# Fitting a minibinder to a BUB1 N-terminal domain

We begin on the surface the binder covers: a stretch of helices and connecting loops, with hydrophobic side chains lying among charged and polar ones. It belongs to a BUB1 N-terminal domain-containing protein from Spirurina.

Here is the target: MVVGFFESLPPFVKTLPETKQLDYVLNQLKWMENNFDDDENNHRLRKAAMETVLRYSVESNPFYNDERLLYVFCIVGKLSRTMGMKLVMEELHNRKQFYELAEFYVKWAEIFAEERNKERFNEIWSKAVKANAKPISRVDEAFR

And here is the starting minibinder, 64 residues long: MSKRERLKKFIKRLAPDYDNPDEIVDDALELMKTKSARETAEEIAEKYNIDDFYALFLVNQMQS

In silico complex, binder last:
Amino acid sequence: MVVGFFESLPPFVKTLPETKQLDYVLNQLKWMENNFDDDENNHRLRKAAMETVLRYSVESNPFYNDERLLYVFCIVGKLSRTMGMKLVMEELHNRKQFYELAEFYVKWAEIFAEERNKERFNEIWSKAVKANAKPISRVDEAFR
Amino acid sequence: MSKRERLKKFIKRLAPDYDNPDEIVDDALELMKTKSARETAEEIAEKYNIDDFYALFLVNQMQS
């Protein structure tokens, strides 16, 4: 029987402030990303990422628009063969999650920068400006 | 808009080829009564042969 990701966390994690719990979870996911590349460990990362989304991506959760949660969705996009990064970012934008977060538009635009697609890249920049995404310095830096 | 209508709109937006969106929604809502969100997403993905991350987004919408 496979225990859930959150059930498998050391007991001390639950004693941390909520933001530190999210830091711990994120570090665990990053460690899995970098150290597990066989099929079984890929399934562990998929389950952990899924559980993390389901725990934090609830509108009432204070971390709903947190950059750390955005990173988890980026993991989802990289792992999904059928959705991919583009559909993940499109759905997040459609539901207004991370809507005012500069890093959301930066990560989204990076997809098109890697493809050397200037048109789509500029479209994302326009979306960031229209949304008044913060911090503005991050938008200016990335879309200069 | 009702929870059911939001879920059906979501299915049509991301997976327009699904034969029975009402069936998927009903099944997921019933499973959620006794199972965790993760378990529900995995079972829906297996039963309807869809990407587990599509099922993740569906179930995530249901949590609101």

Nothing here is measured in a lab: every structure and every effect is a computed prediction. Each trial mutates the best binder so far, which we call the parent, and is judged against it.

## Binder helices 3 and 4

Trial 1. Should the binder carry p.Asp52Asn + p.Gln63Asp, its affinity is predicted to fall sharply. These positions lie at opposite ends of helix 4. In the parent, Asp52 forms a salt bridge with target Arg46 and rests against target Met50, while Gln63 hydrogen-bonds to the backbone of target Leu54. One mutation removes a charge, and the other adds one on a shorter side chain. The variant cannot be placed reliably on the target, so we cannot say which matters.

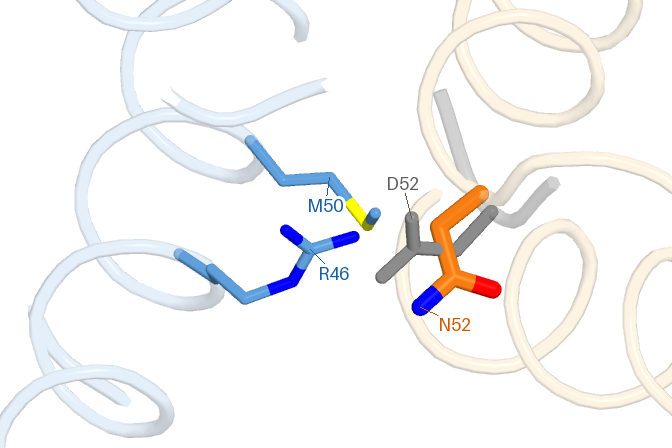
Here is p.Asp52Asn, laid onto the parent's pose, with the old side chain gray, the new one orange, and target Arg46 and Met50 blue. Only one of the repeated predictions is pictured each time, with dashes for its possible hydrogen bonds; the text follows the consensus of the predictions, so the two can differ.

Trial 2. The predicted affinity conferred by p.Ala37Phe + p.Ala41Leu + p.Glu42Leu trails the parent's by a wide margin. All three sit on helix 3, where binder Ala37 lies against target Leu54, and binder Ala41 and Glu42 only graze target Met50. Three bulky hydrophobic groups may crowd this face, though we have no dependable model of the complex to check.

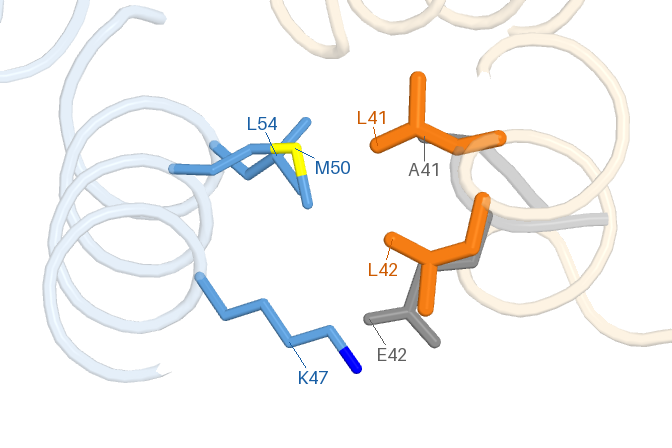
We see p.Glu42Leu and p.Ala41Leu with target Lys47, Met50 and Leu54.

Trial 3. Now we look at p.Phe53Leu + p.Asn60Asp, and the predicted call is much reduced binding. On helix 4, Leu53 keeps the phenylalanine's contacts with target Val76 and Ser80 but loses target Arg46 and Leu79. Binder Asp60 gains a salt bridge to target Arg95 but gives up the hydrogen bond to the backbone of target Ser57, plausibly because aspartate lacks the amide's hydrogen-bond donor. Binder Leu14 and Gln63 lose packing too.

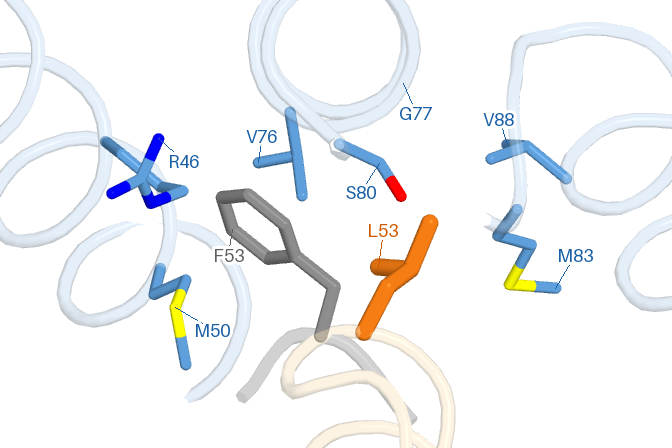
This view shows p.Phe53Leu with target Arg46, Met50, Val76 and Ser80.

## Around the rim of the interface

Trial 4. For the modelled complex, p.Arg13Lys + p.Gln63Ala is a strongly affinity-reducing change. On binder helix 1, Arg13 pairs with target Glu91; lysine keeps the charge but loses that salt bridge, merely brushing target Glu90 and Asn94. Binder Ala63 gives up the glutamine's hydrogen bond and its packing against target Leu54 and Val58. Shorter reach at either edge could explain the drop.

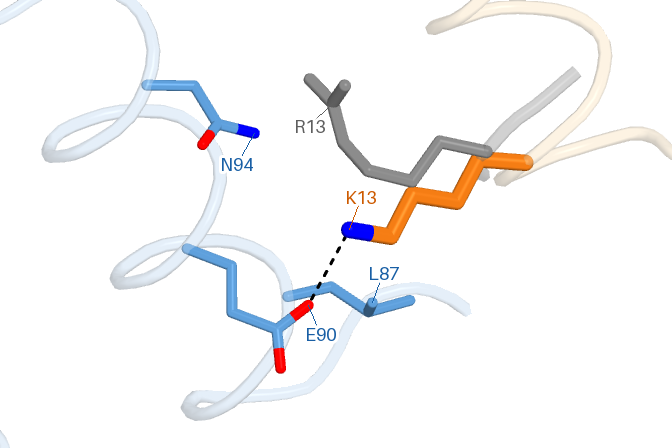
With the parent laid onto the new pose, p.Arg13Lys appears beside target Leu87, Glu90 and Asn94.

Trial 5. Relative to the parent, p.Glu42Thr + p.Asp51Glu + p.Phe53Tyr + p.Tyr54Trp is expected to be highly detrimental to binding. In the parent, Asp51, in the loop before helix 4, hydrogen-bonds to target Ser80 and Thr82, and Tyr54 leans on target Thr82 and Met83. Enlarging three nearby side chains at once may spoil that fit, but no trustworthy pose emerges, and we cannot single out any of the four mutations.

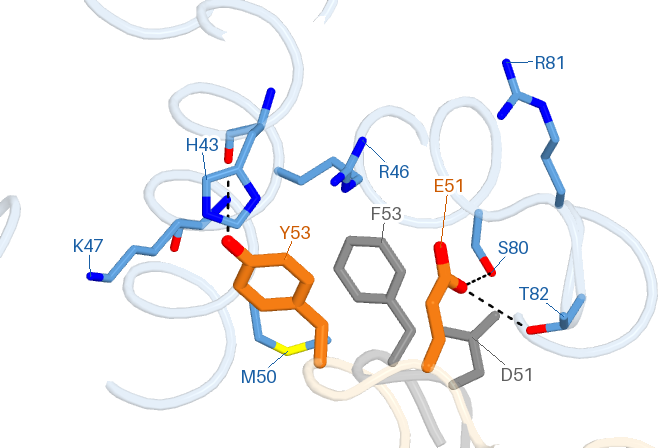
Here p.Phe53Tyr and p.Asp51Glu are drawn with target Arg46, Met50, Ser80 and Thr82.

Trial 6. The change is p.Arg13Pro + p.Ala37Leu, and the computed hold on the target is far looser. Proline cannot make the salt bridge to target Glu91, and it tends to break helices. Leucine again puts bulk where a small alanine meets target Leu54. Both explanations are inferences, since the binder's placement is uncertain.

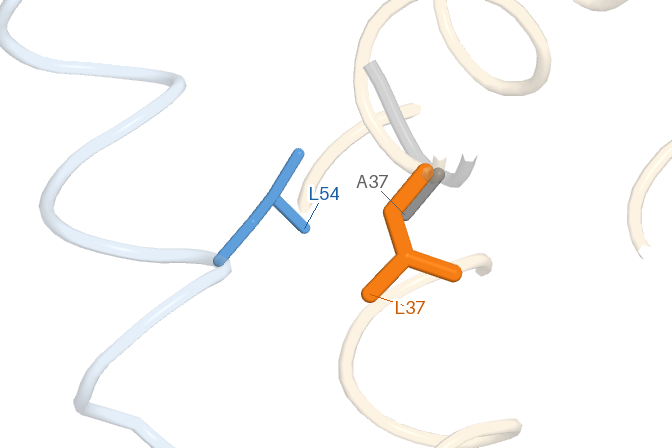
We see p.Ala37Leu next to target Leu54.

Trial 7. Should the binder carry p.Arg38Leu + p.Asn60Asp, its predicted affinity drops steeply. On helix 3, Arg38 forms a salt bridge with target Glu51 but sits near the like charge of target Lys47. Leucine instead packs against target Glu51 and Leu54, and binder Glu42 picks up a salt bridge to that lysine. Binder Asp60 repeats its trade from trial 3, a backbone hydrogen bond for a salt bridge. Two losses make it a suspect, although it is never tested alone.

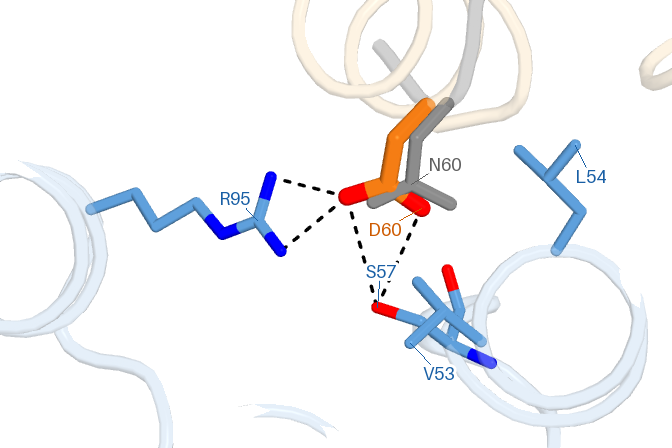
This is p.Asn60Asp among target Val53, Leu54, Ser57 and Arg95.

## The hydrophobic middle and its borders

Trial 8. The affinity computed for p.Asp52Ser + p.Phe57Val lags far behind the parent's. Binder Phe57, midway along helix 4, spreads its ring across target Phe73, Met83, Val88, Glu91 and Arg95. Valine is probably too short to fill that space, and serine cannot keep the salt bridge to target Arg46. The prediction settles on no clear arrangement.

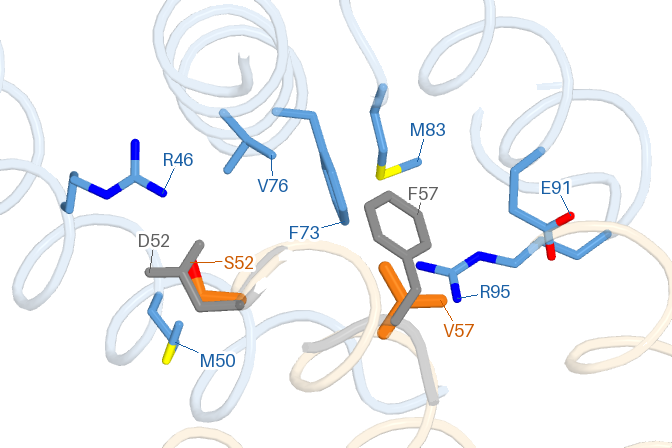
Laid onto the parent's pose, p.Phe57Val and p.Asp52Ser appear with target Arg46, Met50, Phe73 and Arg95.

Trial 9. Next we look at p.Phe53Asp + p.Val59Glu, which is predicted to reduce binding greatly. In the parent, Phe53 nestles against target Arg46, Val76, Leu79 and Ser80, and Val59 just skims target Leu54. Carboxylates are costly to strip of water, so they may suit these largely oily surroundings poorly, though there is no convincing pose to confirm it.

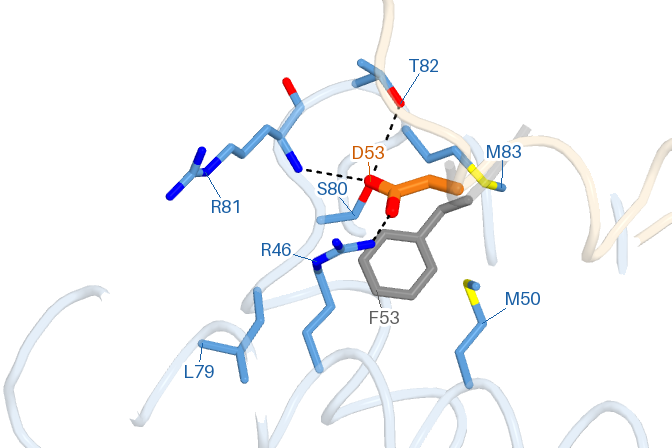
Here is p.Phe53Asp with target Arg46, Met50, Leu79 and Ser80.

Trial 10. In the predicted complex, p.Ala37Pro + p.Tyr54Asp + p.Phe57Leu + p.Gln63His is a severely affinity-reducing change. Proline enters helix 3 beside target Leu54, both aromatic rings touching target Met83 disappear, and the glutamine bonded to the target backbone is replaced. With so much altered and no reliable placement, the causes stay tangled. Our parent is still the starting design.

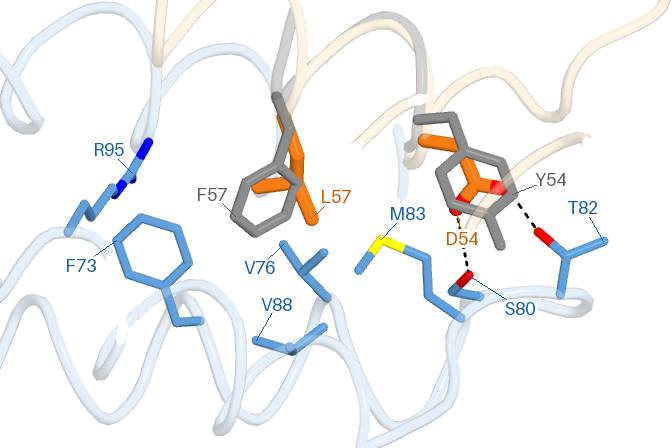
We see p.Phe57Leu and p.Tyr54Asp with target Phe73, Thr82, Met83 and Val88.

Trial 11. Relative to the parent, p.Phe53Tyr + p.Ser64Asn is expected to benefit binding. Binder Tyr53 keeps the ring's old partners, adds target Met50, and hydrogen-bonds to the backbone of target Arg46. At the binder's tail, where serine has no lasting contact, Asn64 lies against target Glu59 and bonds to its backbone. Either addition may outweigh the contact lost between binder Leu14 and target Glu91. Both mutations go forward.

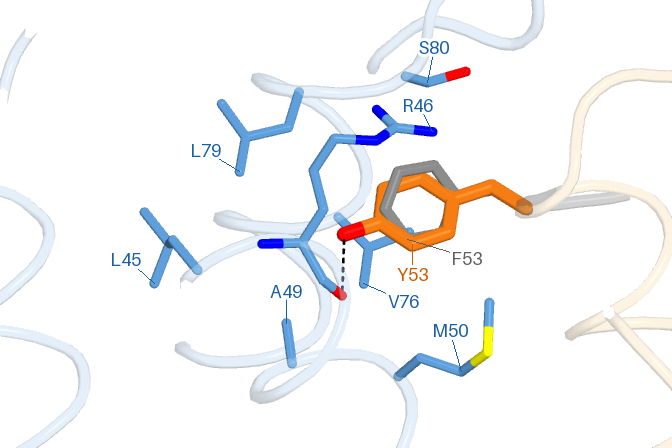
This view shows p.Phe53Tyr with target Arg46, Met50, Val76, Leu79 and Ser80.

## From target Met50 across to target Glu91

Trial 12. The predicted affinity conferred by p.Phe10Val + p.Asp27Ala + p.Ala41Val + p.Asp52Phe exceeds that of the new parent. Binder Phe52 gives up the aspartate's salt bridges, here to target Arg46 and Arg81, and lays its ring against target Arg46 and Met50. Binder Val41 also settles onto that methionine, so better hydrophobic cover is a plausible source of the gain. It comes even though binder Val10 largely withdraws from the target and binder Asp51 and Tyr53 lose hydrogen bonds. Position 27, on helix 2, stays out of contact. All four mutations join the parent.

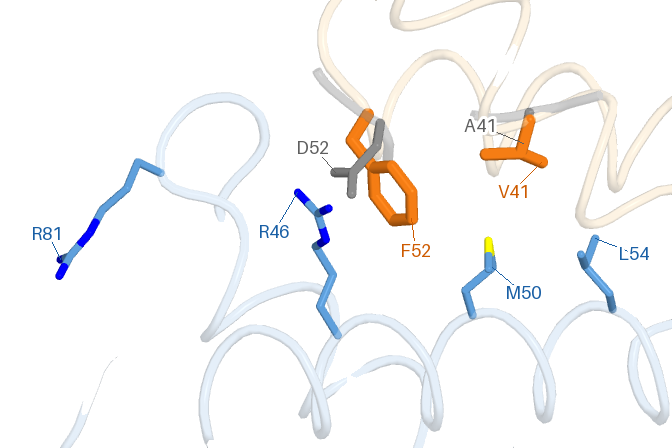
Here p.Asp52Phe and p.Ala41Val are drawn with target Arg46, Met50, Leu54 and Arg81.

Trial 13. The change is p.Glu42Gln + p.Phe57Tyr + p.Gln61Glu, and the modelled hold is much looser. The binder now sits differently. Its Tyr57 leaves the site around target Phe73 and Val88 for target Met50, Glu51 and Leu54, and position 61 swaps a hydrogen bond with target Arg95 for a salt bridge with target Lys47. Binder Gln42 hardly engages. Perhaps the original site accommodates a hydroxyl poorly, but the two charge changes could also drive the move.

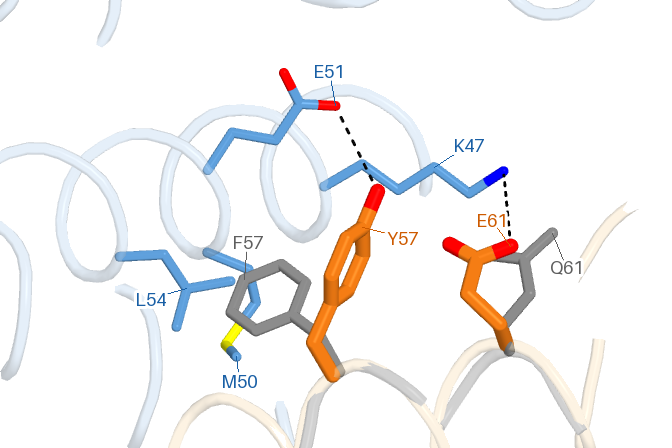
With the parent laid onto the new pose, p.Phe57Tyr and p.Gln61Glu appear beside target Lys47, Met50, Glu51 and Leu54.

Trial 14. Should the binder carry p.Arg38Leu + p.Tyr53Ile + p.Tyr54Ala, its affinity is predicted to rise. Binder Leu38 keeps the packing against target Met50 and Glu51 while removing a positive charge near target Lys47, which pairs with binder Glu42, as in trial 7. Binder Ile53 touches target Ser80, Gly84 and Val88, while binder Phe52 now covers target Val76 and Leu79, former partners of the tyrosine. Binder Ala54 lets go of target Met83. Relieved repulsion and rearranged packing may both contribute, and we keep all three mutations.

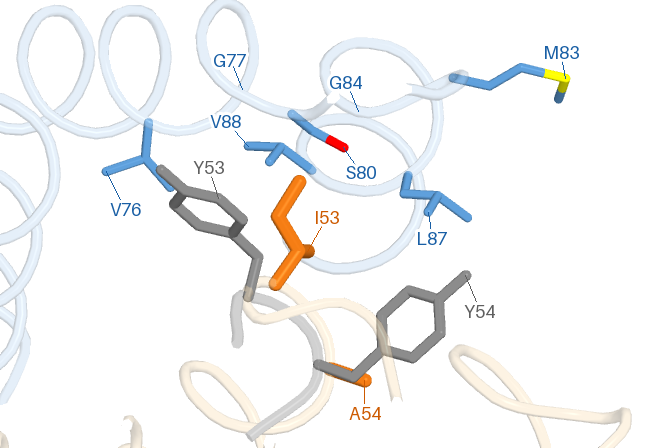
We see p.Tyr53Ile and p.Tyr54Ala with target Ser80, Met83, Gly84 and Val88.

## Along helix 4 to the binder's tail

Trial 15. The affinity computed for p.Val41Leu + p.Phe52Tyr + p.Phe57Trp + p.Asn64Ser falls far short of the parent's. Binder Leu41 and Trp57 keep their predecessors' partners, and binder Tyr52 trades some packing for hydrogen bonds to the backbone of target Val76, Leu79 and Ser80. But binder Ser64 releases target Glu59, and binder Arg13 and Leu56 lose some packing. The larger side chains may fit less snugly, although the contacts do not fully explain so large a drop.

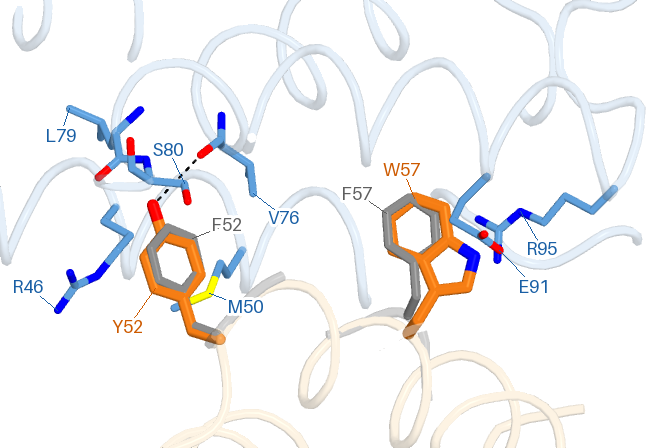
This is p.Phe57Trp and p.Phe52Tyr among target Arg46, Val76, Ser80, Glu91 and Arg95.

Trial 16. We turn to p.Val10Lys + p.Glu42Asp + p.Asn60Leu + p.Gln63Ser, and the predicted call is reduced binding. Binder Lys10 forms a salt bridge with target Glu91, and binder Asp42 pairs with target Arg46 and Lys47. Binder Leu60 meets target Leu54 and Phe73 but forfeits the hydrogen bonds to target Ser57 and Arg95, while binder Ser63 falls out of contact. The new charge pairs apparently cannot make up for the missing amides and the packing lost at binder Arg13, Phe52 and Leu56.

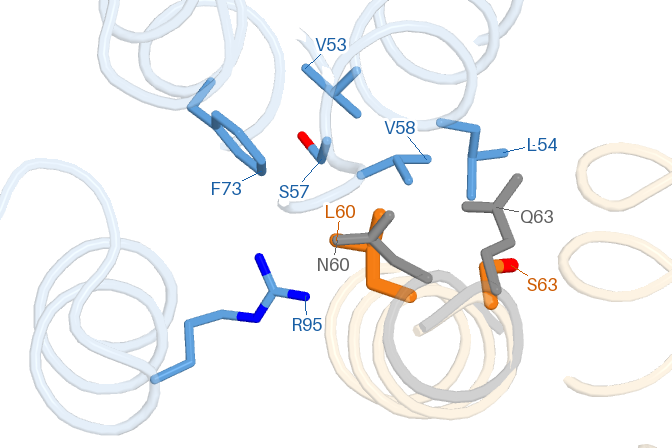
Here are p.Asn60Leu and p.Gln63Ser with target Leu54, Ser57, Phe73 and Arg95.

## The interface as a whole

The best design is the one from trial 14, which also carries the mutations of trials 11 and 12, with isoleucine superseding tyrosine at position 53. It is predicted to bind far better than the start, and its interface is modelled with confidence.

Its sequence is: MSKRERLKKVIKRLAPDYDNPDEIVDAALELMKTKSALETVEEIAEKYNIDFIAALFLVNQMQN

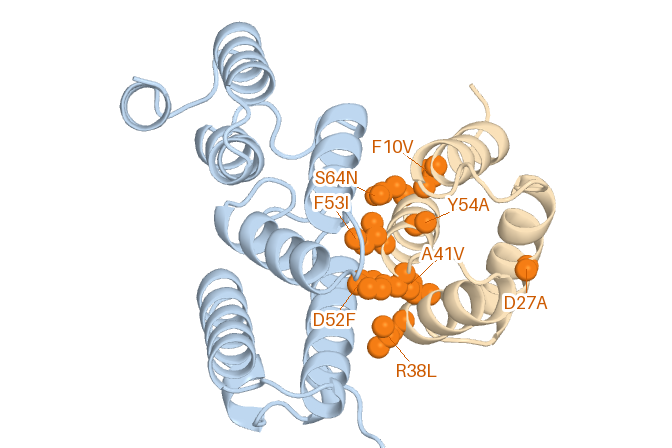
The whole final complex shows the target in pale blue and the binder in pale orange, with side chains that differ from the start as orange spheres.

So what does this target want? Since the mutations all come in groups, we read patterns rather than single effects. The predictions favor a hydrophobic face on binder helix 4, built from Phe52, Ile53, Leu56 and Phe57, covering the target from Met50 and Val76 across to Phe73 and Val88. Position 53 can be aromatic or aliphatic, depending on its neighbours, and position 54 can be small, but every variant replacing Phe57 fares much worse. On helix 3, they favor a small Ala37 against target Leu54, with Leu38 and Val41 over target Met50.

Around that core, they favor neutral amides at binder Asn60, Gln63 and Asn64, bonding to the backbone of target Ser57, Leu54 and Glu59, respectively. Charges suit the rim, where binder Arg13 meets target Glu91, binder Glu42 meets target Lys47, and binder Asp51 bonds to target Ser80.

The predictions argue against prolines in the contacting helices, bulk at binder position 37, and acids at binder positions 53, 60 and 63. They also caution against giving up a backbone hydrogen bond to gain a salt bridge.